# Designing a minibinder against a Pseudomonadota outer membrane protein

The target was an outer membrane protein from Pseudomonadota: MKHTTLFSTLAAAIALGLASQPATALEKGDLLLRFGLANVSPNDGSSGGAGDNDAVGVEDDTQPFINVTWMLSDNLGLDVLGATPFTHDITLEGSGKIAETEQLPPTVGLQYHFTPQSNVRPYVGAGINYTTFFNEKATAVIDSISLDDSWGLAAQAGVDVDINRDWFFNADLRYMQIDTTAKTNLAEDIDVDIDPWVISLGVGMTF

The starting minibinder was: QRPSRSPLRRRIKEELLPDMLELIRAFVPAFRNPPRKDGDERRLLRVWFAFPERTAAAIAEVLEESQ

Computed backbone of the complex, before any changes:
Amino acid sequence: MKHTTLFSTLAAAIALGLASQPATALEKGDLLLRFGLANVSPNDGSSGGAGDNDAVGVEDDTQPFINVTWMLSDNLGLDVLGATPFTHDITLEGSGKIAETEQLPPTVGLQYHFTPQSNVRPYVGAGINYTTFFNEKATAVIDSISLDDSWGLAAQAGVDVDINRDWFFNADLRYMQIDTTAKTNLAEDIDVDIDPWVISLGVGMTF
Amino acid sequence: QRPSRSPLRRRIKEELLPDMLELIRAFVPAFRNPPRKDGDERRLLRVWFAFPERTAAAIAEVLEESQ
Repeated sequence: MKHTTLFSTLAAAIALGLASQPATALEKGDLLLRFGLANVSPNDGSSGGAGDNDAVGVEDDTQPFINVTWMLSDNLGLDVLGATPFTHDITLEGSGKIAETEQLPPTVGLQYHFTPQSNVRPYVGAGINYTTFFNEKATAVIDSISLDDSWGLAAQAGVDVDINRDWFFNADLRYMQIDTTAKTNLAEDIDVDIDPWVISLGVGMTF
Repeated sequence: QRPSRSPLRRRIKEELLPDMLELIRAFVPAFRNPPRKDGDERRLLRVWFAFPERTAAAIAEVLEESQ
């Protein structure tokens, strides 16, 4: 996956969007495009086989994100979160890194914006996450690993703050239920709870 | 006037909104086919991989106009 153009575009947009300008209101029909960096920080736990007593860990990762929201009314928006694939190191107590994986956590939901007429627009939201894992690579400690896909609930709270008539700043905190089963060459499958906090910072524009 | 009502941004919205709806529609096949790991079918979510590139192009057009 090549993301150099996306990252360069996001960096340039952030630098240009900091000029102070009068606010614009949010209204039905607006399409919000937000982008920046998202950190996926797992609240990992595990059980089963070698994973008993939370022995399996999943490291965090930071990637560019894209978030699009279509306002169905002045307050309520239909929300889609995407990102470039996250790469996570997988660890085992006593052994260190045993694998790495990529994952893509597409999430669809609804956002409710409390003050659409204000230049400061806090919101909450809820949705459904589908996380798919791929490019699983084992280290020399184990021979192979695969991770099952996950469906779970997602919740978010965030804020959009107008910078000028073209741009707004965005901060968002999400919690996603992501649980998987690690299938390895070891005797028993390992149940892994990832359940990350996802912290996003970026900018956005309205179409 | 509001930036969202400019001819450029209106055209971009008309292009991005169908893409957004296709992303949402891509959930339906994944939801109907329970998770399993037996090959490349997870790559069927190709629309989810392509969407960032299309949005980056839209951002670049807005940045070019603002220069």

All structures and outcomes here were computed, not measured, and real binding may differ.

## The two helices and the target's nonpolar strands

The first design put phenylalanine in place of the binder's Leu17, tyrosine in place of Leu45, valine in place of Phe49 and alanine in place of Ile59. It scored far below the start, which remained the incumbent. No reliable placement emerged. Ile59 had rested against target Leu33 and Phe35, and Phe49 against target Pro85, Leu104 and Phe134, so shrinking both may have cost nonpolar contact.

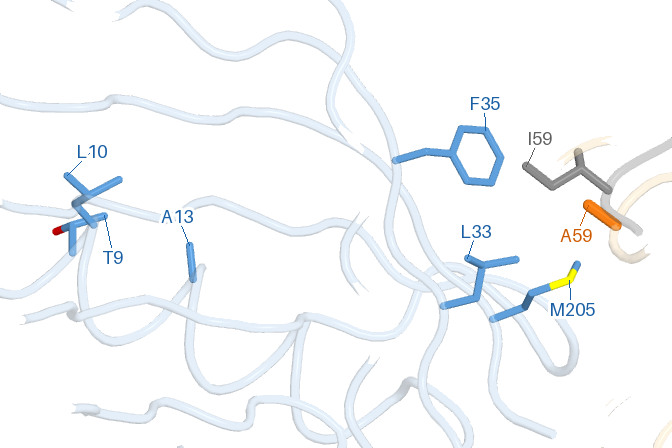
Alanine (orange) in place of Ile59 (gray), with target residues including Leu33, Phe35 and Met205 in blue. These views use one predicted model apiece and draw its polar contacts as dashes; only those that persist from model to model count as bonds in the text.

With histidine in place of Arg9, methionine in place of Phe27, isoleucine in place of Trp48 and methionine in place of Thr55, computed binding went down. The binder shifted, and His9 lacked arginine's salt bridge to target Asp166. Met27 missed target Ile128, Tyr130 and Trp151, while Ile48 only grazed target Ala83, where tryptophan had covered target Val80, Leu81 and Pro106. Any of these losses could have mattered.

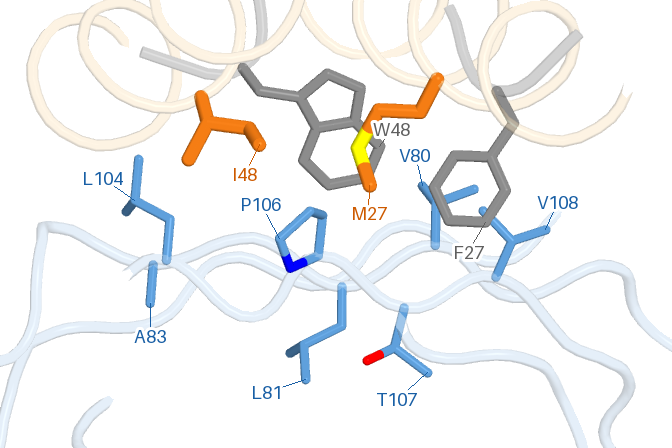
Methionine in place of Phe27 and isoleucine in place of Trp48 near target Val80 and Pro106, with the old binder overlaid on the new pose.

Next came tyrosine in place of Phe27, leucine in place of Ala30, aspartate in place of Glu53 and leucine in place of Ala60. The design scored about level with the incumbent and was not kept. Tyr27 hydrogen-bonded to the target backbone at Pro106, Ile128 and Tyr130, but positions 27 and 30 both left target Trp151, perhaps offsetting that gain. Positions 53 and 60 made no lasting contact.

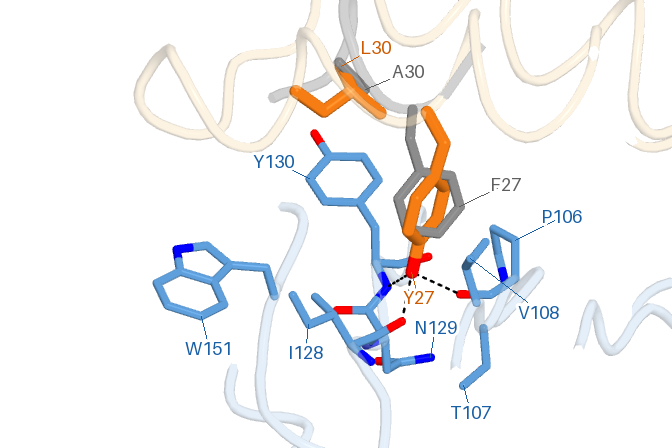
Tyrosine in place of Phe27 and leucine in place of Ala30, near target Pro106, Tyr130 and Trp151.

A design with leucine in place of Met20, tyrosine in place of both Phe49 and Phe51, and leucine in place of Ala56 underperformed in silico. Met20 had spanned two target strands, Val68 to Trp70 and Leu78 to Val80, whereas leucine reached only Val68 and Val80. Tyr49 lost target Phe134 and Tyr51 lost target Ile66, although Leu56 picked up target Phe35 and Ile66.

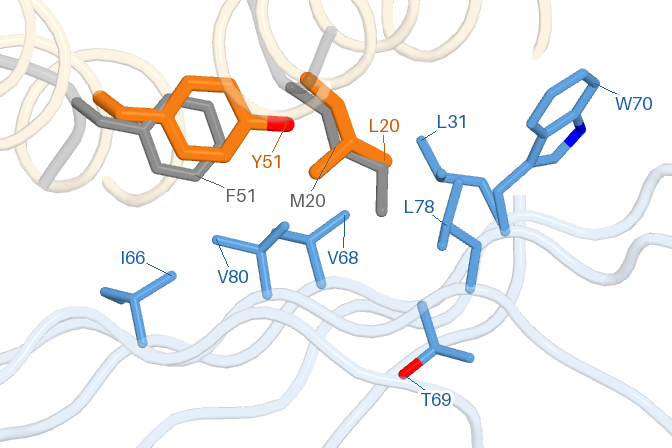
Leucine in place of Met20 and tyrosine in place of Phe51, near target Ile66, Val68 and Val80.

Threonine in place of Ser4, methionine in place of both Leu16 and Leu17, and leucine in place of Glu53 gave a design predicted to bind more weakly. Both methionines met target Leu31, and Leu53 had no stable partner. Thr4 lost serine's contacts with target Thr206 and Phe207, one possible cause.

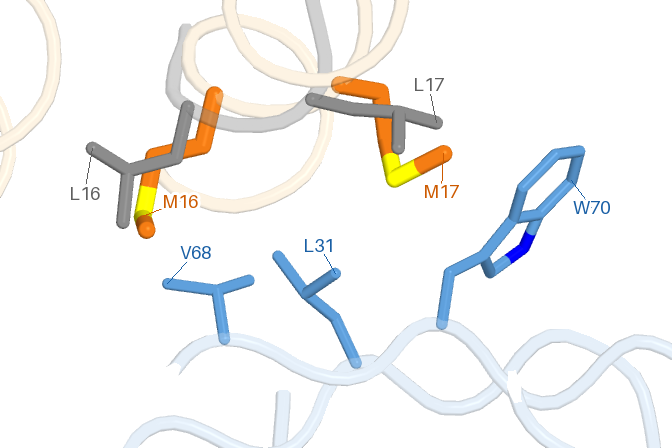
Methionine in place of Leu16 and Leu17, beside target Leu31, Val68 and Trp70.

## The connecting loop and the neighbouring helix faces

Lysine in place of Glu41 and alanine in place of Val47 left computed binding about the same. Neither original residue had steadily touched the target. Lys41 formed a salt bridge with target Asp149 and hydrogen bonds to target Thr132 and the Phe133 backbone. The binder's Lys37 lost its own bond to that backbone, so one lysine may partly have displaced the other.

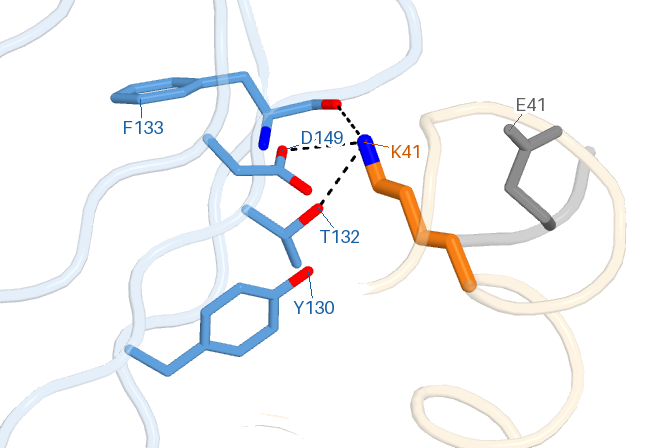
Lysine in place of Glu41, near target Thr132, Phe133 and Asp149.

Histidine in place of Ala30, with glycine in place of Pro34, was inferior by the score. His30 added target Tyr130 to its contact with Trp151, but the binder's Lys37 lost its links to target Phe133 and Glu136. Exchanging rigid proline for flexible glycine may have unsettled this part of the loop.

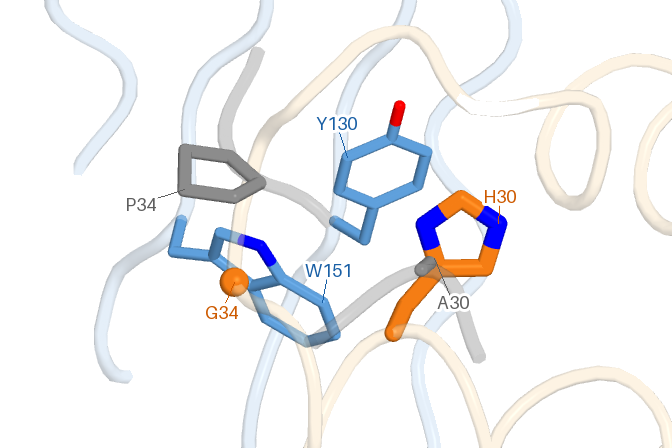
Histidine in place of Ala30 and glycine in place of Pro34, beside target Tyr130 and Trp151.

Valine in place of both Ile24 and Thr55 performed much like the incumbent, still the starting design. The shorter Val24 lost target Val80, while Val55, a nonpolar match for threonine's shape, added target Val68. The two small changes may have balanced.

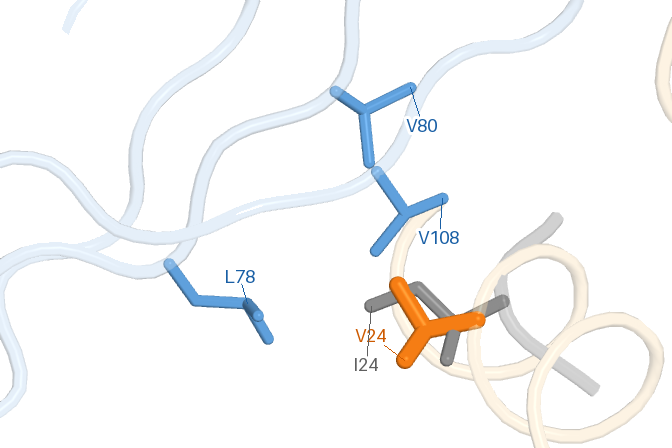
Valine in place of Ile24, near target Leu78, Val80 and Val108.

The design with phenylalanine in place of Leu21 and glycine in place of Pro35 outperformed the start in silico and became the incumbent. Phe21 lay against target Trp70, as leucine had, possibly suiting the indole better with its flat ring. Gly35 gave up proline's faint contacts. Nearby, the binder's Lys37 switched its salt bridge from target Glu136 to Asp149, and its Glu41 reached target Tyr130 and Trp151. Either the ring or the rearranged loop could explain the gain.

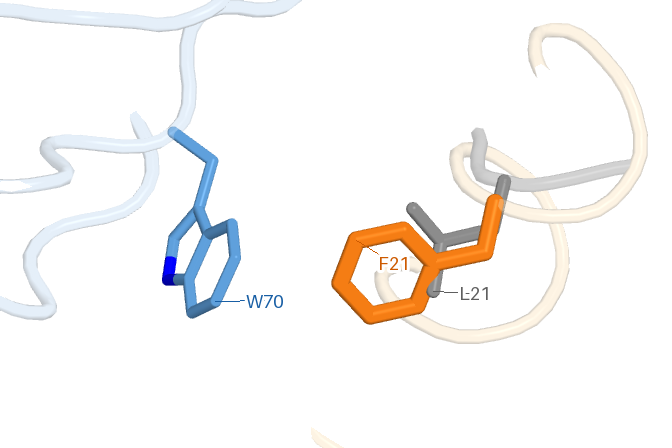
Phenylalanine in place of Leu21, beside target Trp70.

## The central strands and the edges of the site

Computed binding fell with leucine in place of both Met20 and Phe27, valine in place of Leu44 and threonine in place of Pro52. Leu20 kept only target Val80, and Leu27 lost target Pro106, Ile128 and Tyr130. Contacts at positions 44 and 52 were unchanged, pointing tentatively to poorer coverage by the first helix.

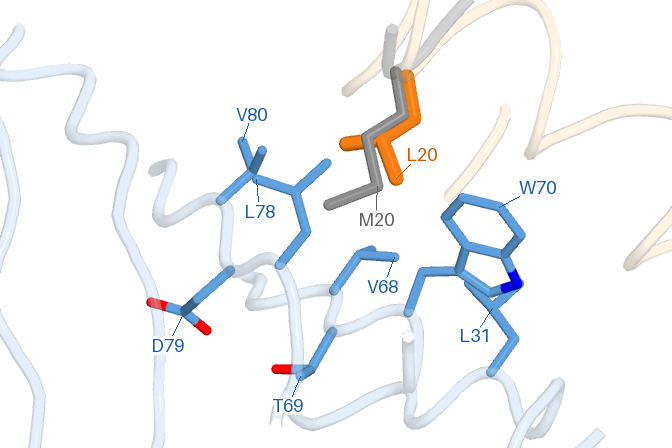
Leucine in place of Met20, near target Val68, Trp70 and Val80.

Another design carried proline in place of Ala30, histidine in place of Phe31, glutamine in place of Pro52 and arginine in place of Ile59. It scored far below the incumbent. The binder docked differently, with positions 30 and 31 off target Trp151. Arg59 paired with target Asp166 instead of covering Leu33 and Phe35. A charge probably suited that greasy patch poorly, and proline may have distorted the first helix.

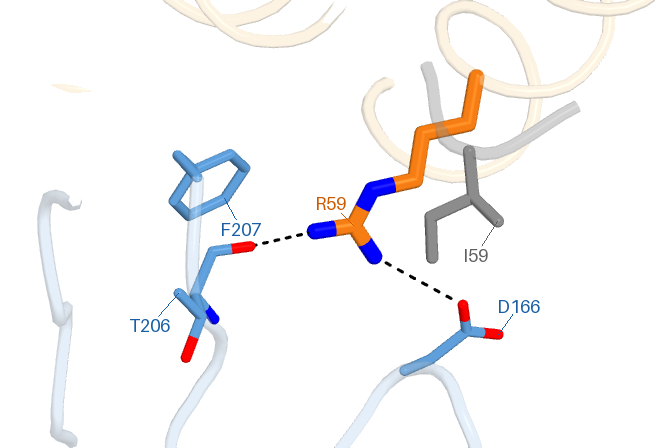
Arginine in place of Ile59 near target Asp166, Thr206 and Phe207, with the old binder overlaid on the new pose.

Combining histidine in place of Ala30 with lysine in place of Glu41 made little difference to the score, and the incumbent stayed. Lys41 turned a like-charge approach to target Asp149 into a salt bridge, but the binder's Lys37 lost its own bridge there. His30, against target Tyr130, seemed tolerated, which cast some suspicion on the earlier Gly34.

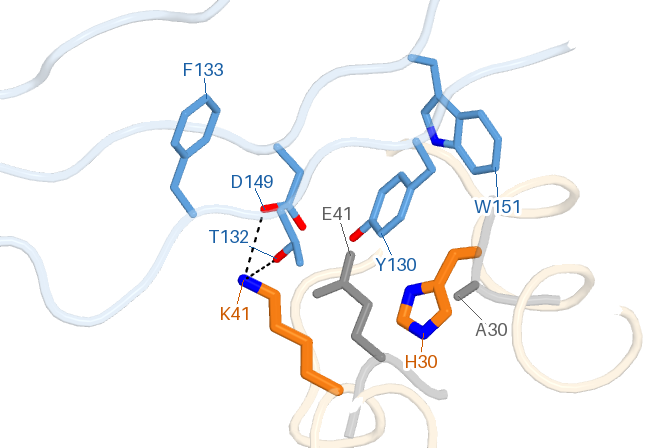
Lysine in place of Glu41 and histidine in place of Ala30 near target Asp149 and Trp151, with the old binder overlaid on the new pose.

With glutamate in place of Lys13 and tyrosine in place of Val62, the binder was predicted to bind far more weakly. It could not be placed with confidence. Both original residues had touched the target's final residue, Phe207, and Lys13 had donated a hydrogen bond to the backbone of target Gly29. Glutamate could not ordinarily do that, and tyrosine may have been too bulky.

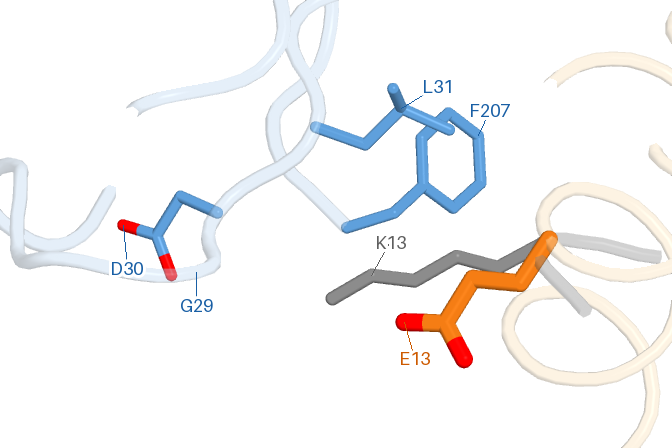
Glutamate in place of Lys13, near target Gly29, Asp30 and Phe207.

## The second helix and the surface around target Trp70

Asparagine in place of Trp48, together with valine in place of Pro52, scored above the incumbent and replaced it. Asn48 traded tryptophan's broad nonpolar contact for a hydrogen bond to the backbone of target Ala83, and Val52 settled against target Gly82. A small amide can suit a loop's exposed backbone, although neither swap was tested alone.

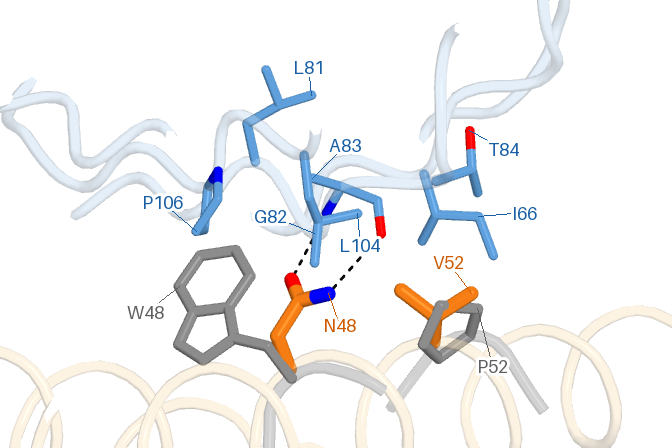
Asparagine in place of Trp48 and valine in place of Pro52, near target Gly82 and Ala83.

Phenylalanine in place of Leu17 and alanine in place of Leu45 underperformed the new incumbent in silico. Phe17 still met target Trp70, but Ala45 lost target Tyr130 and only brushed Thr132. That truncation offered the more visible explanation, though every design that replaced Leu17 had scored lower.

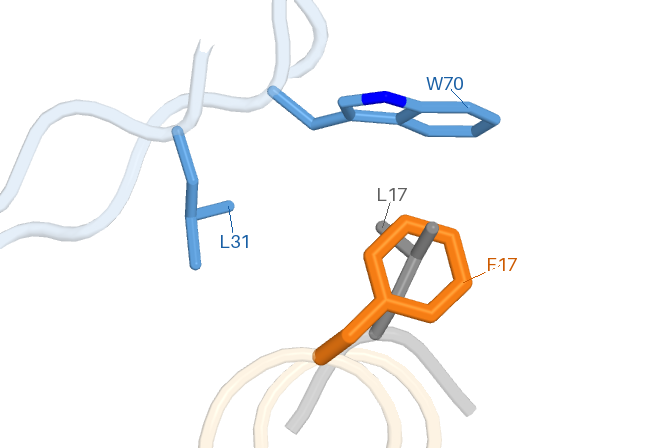
Phenylalanine in place of Leu17, beside target Leu31 and Trp70.

Computed binding held roughly steady with alanine in place of both Arg5 and Met20, and neither was kept. Ala5 lost target Thr206 and Phe207, and Ala20 retained only target Val68. The contacts did not explain this tolerance, which cautioned against blaming the earlier Leu20 results on lost methionine contacts alone.

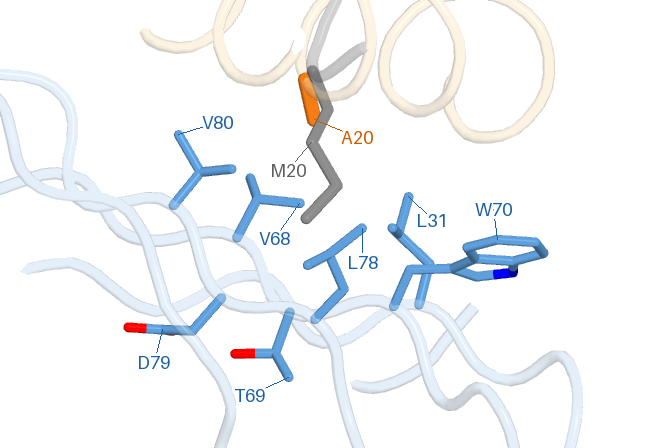
Alanine in place of Met20, near target Val68, Trp70 and Val80.

Valine in place of Ile24, glutamate in place of Arg42, leucine in place of Phe49 and isoleucine in place of Val62 produced a design predicted to bind more tightly, and all were kept. Ile62 added target Trp167 while holding Met205 and Phe207, plausibly filling that nonpolar patch better. Val24 lost target Val80, Leu49 kept only target Leu104, and Glu42 had no lasting contact. No swap could be credited alone.

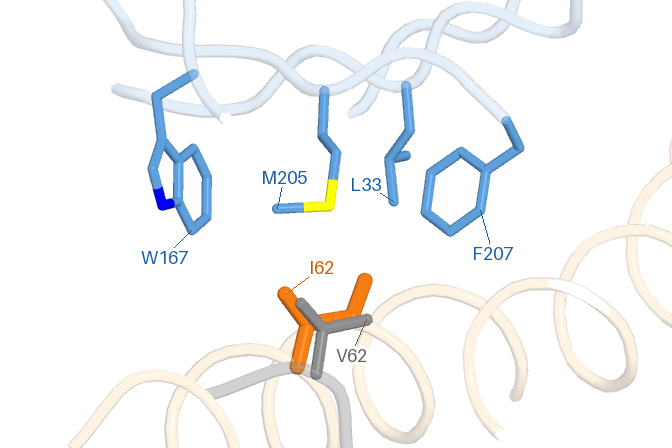
Isoleucine in place of Val62, near target Trp167, Met205 and Phe207.

## The whole interface

That last design was the best overall and scored far above the start, carrying Phe21, Val24, Gly35, Glu42, Asn48, Leu49, Val52 and Ile62: QRPSRSPLRRRIKEELLPDMFELVRAFVPAFRNPGRKDGDEERLLRVNLAFVERTAAAIAEILEESQ

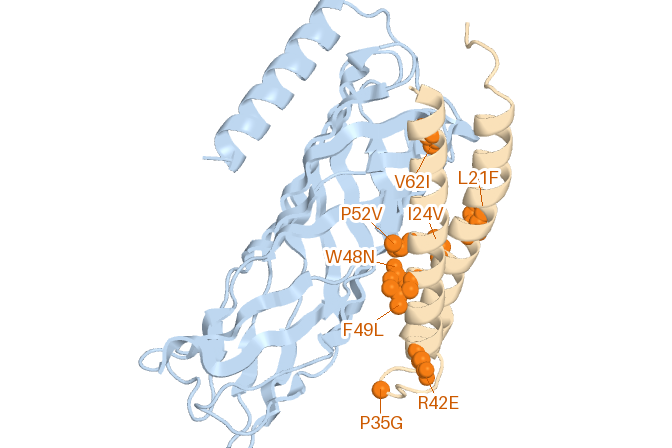
The final complex, with the target pale blue, the binder pale orange and side chains changed from the start as orange spheres.

The predictions favored a broad nonpolar face on both binder helices. On the first, Leu17 and aromatic Phe21 met target Trp70, while the rings of Phe27 and Phe31 met target Trp151. On the second, medium aliphatic side chains were favored: Leu45 by target Tyr130, Ile59 on target Leu33 and Phe35, and Ile62 by target Trp167 and Phe207. Small Asn48 and Val52 suited the target loop at Gly82 and Ala83. Met20 touched much of the surface but appeared dispensable.

At the edges, the favored designs kept positive side chains: Arg9 for target Asp166, Lys13 for the target backbone at Gly29 and Phe207, and Lys37 for target Asp149, where a second lysine brought no evident gain. Because swaps came in groups, the warnings were less certain, but the predictions argued most strongly against designs with an acid at 13, proline at 30, a tiny or charged residue at 59, or a bulky ring at 62.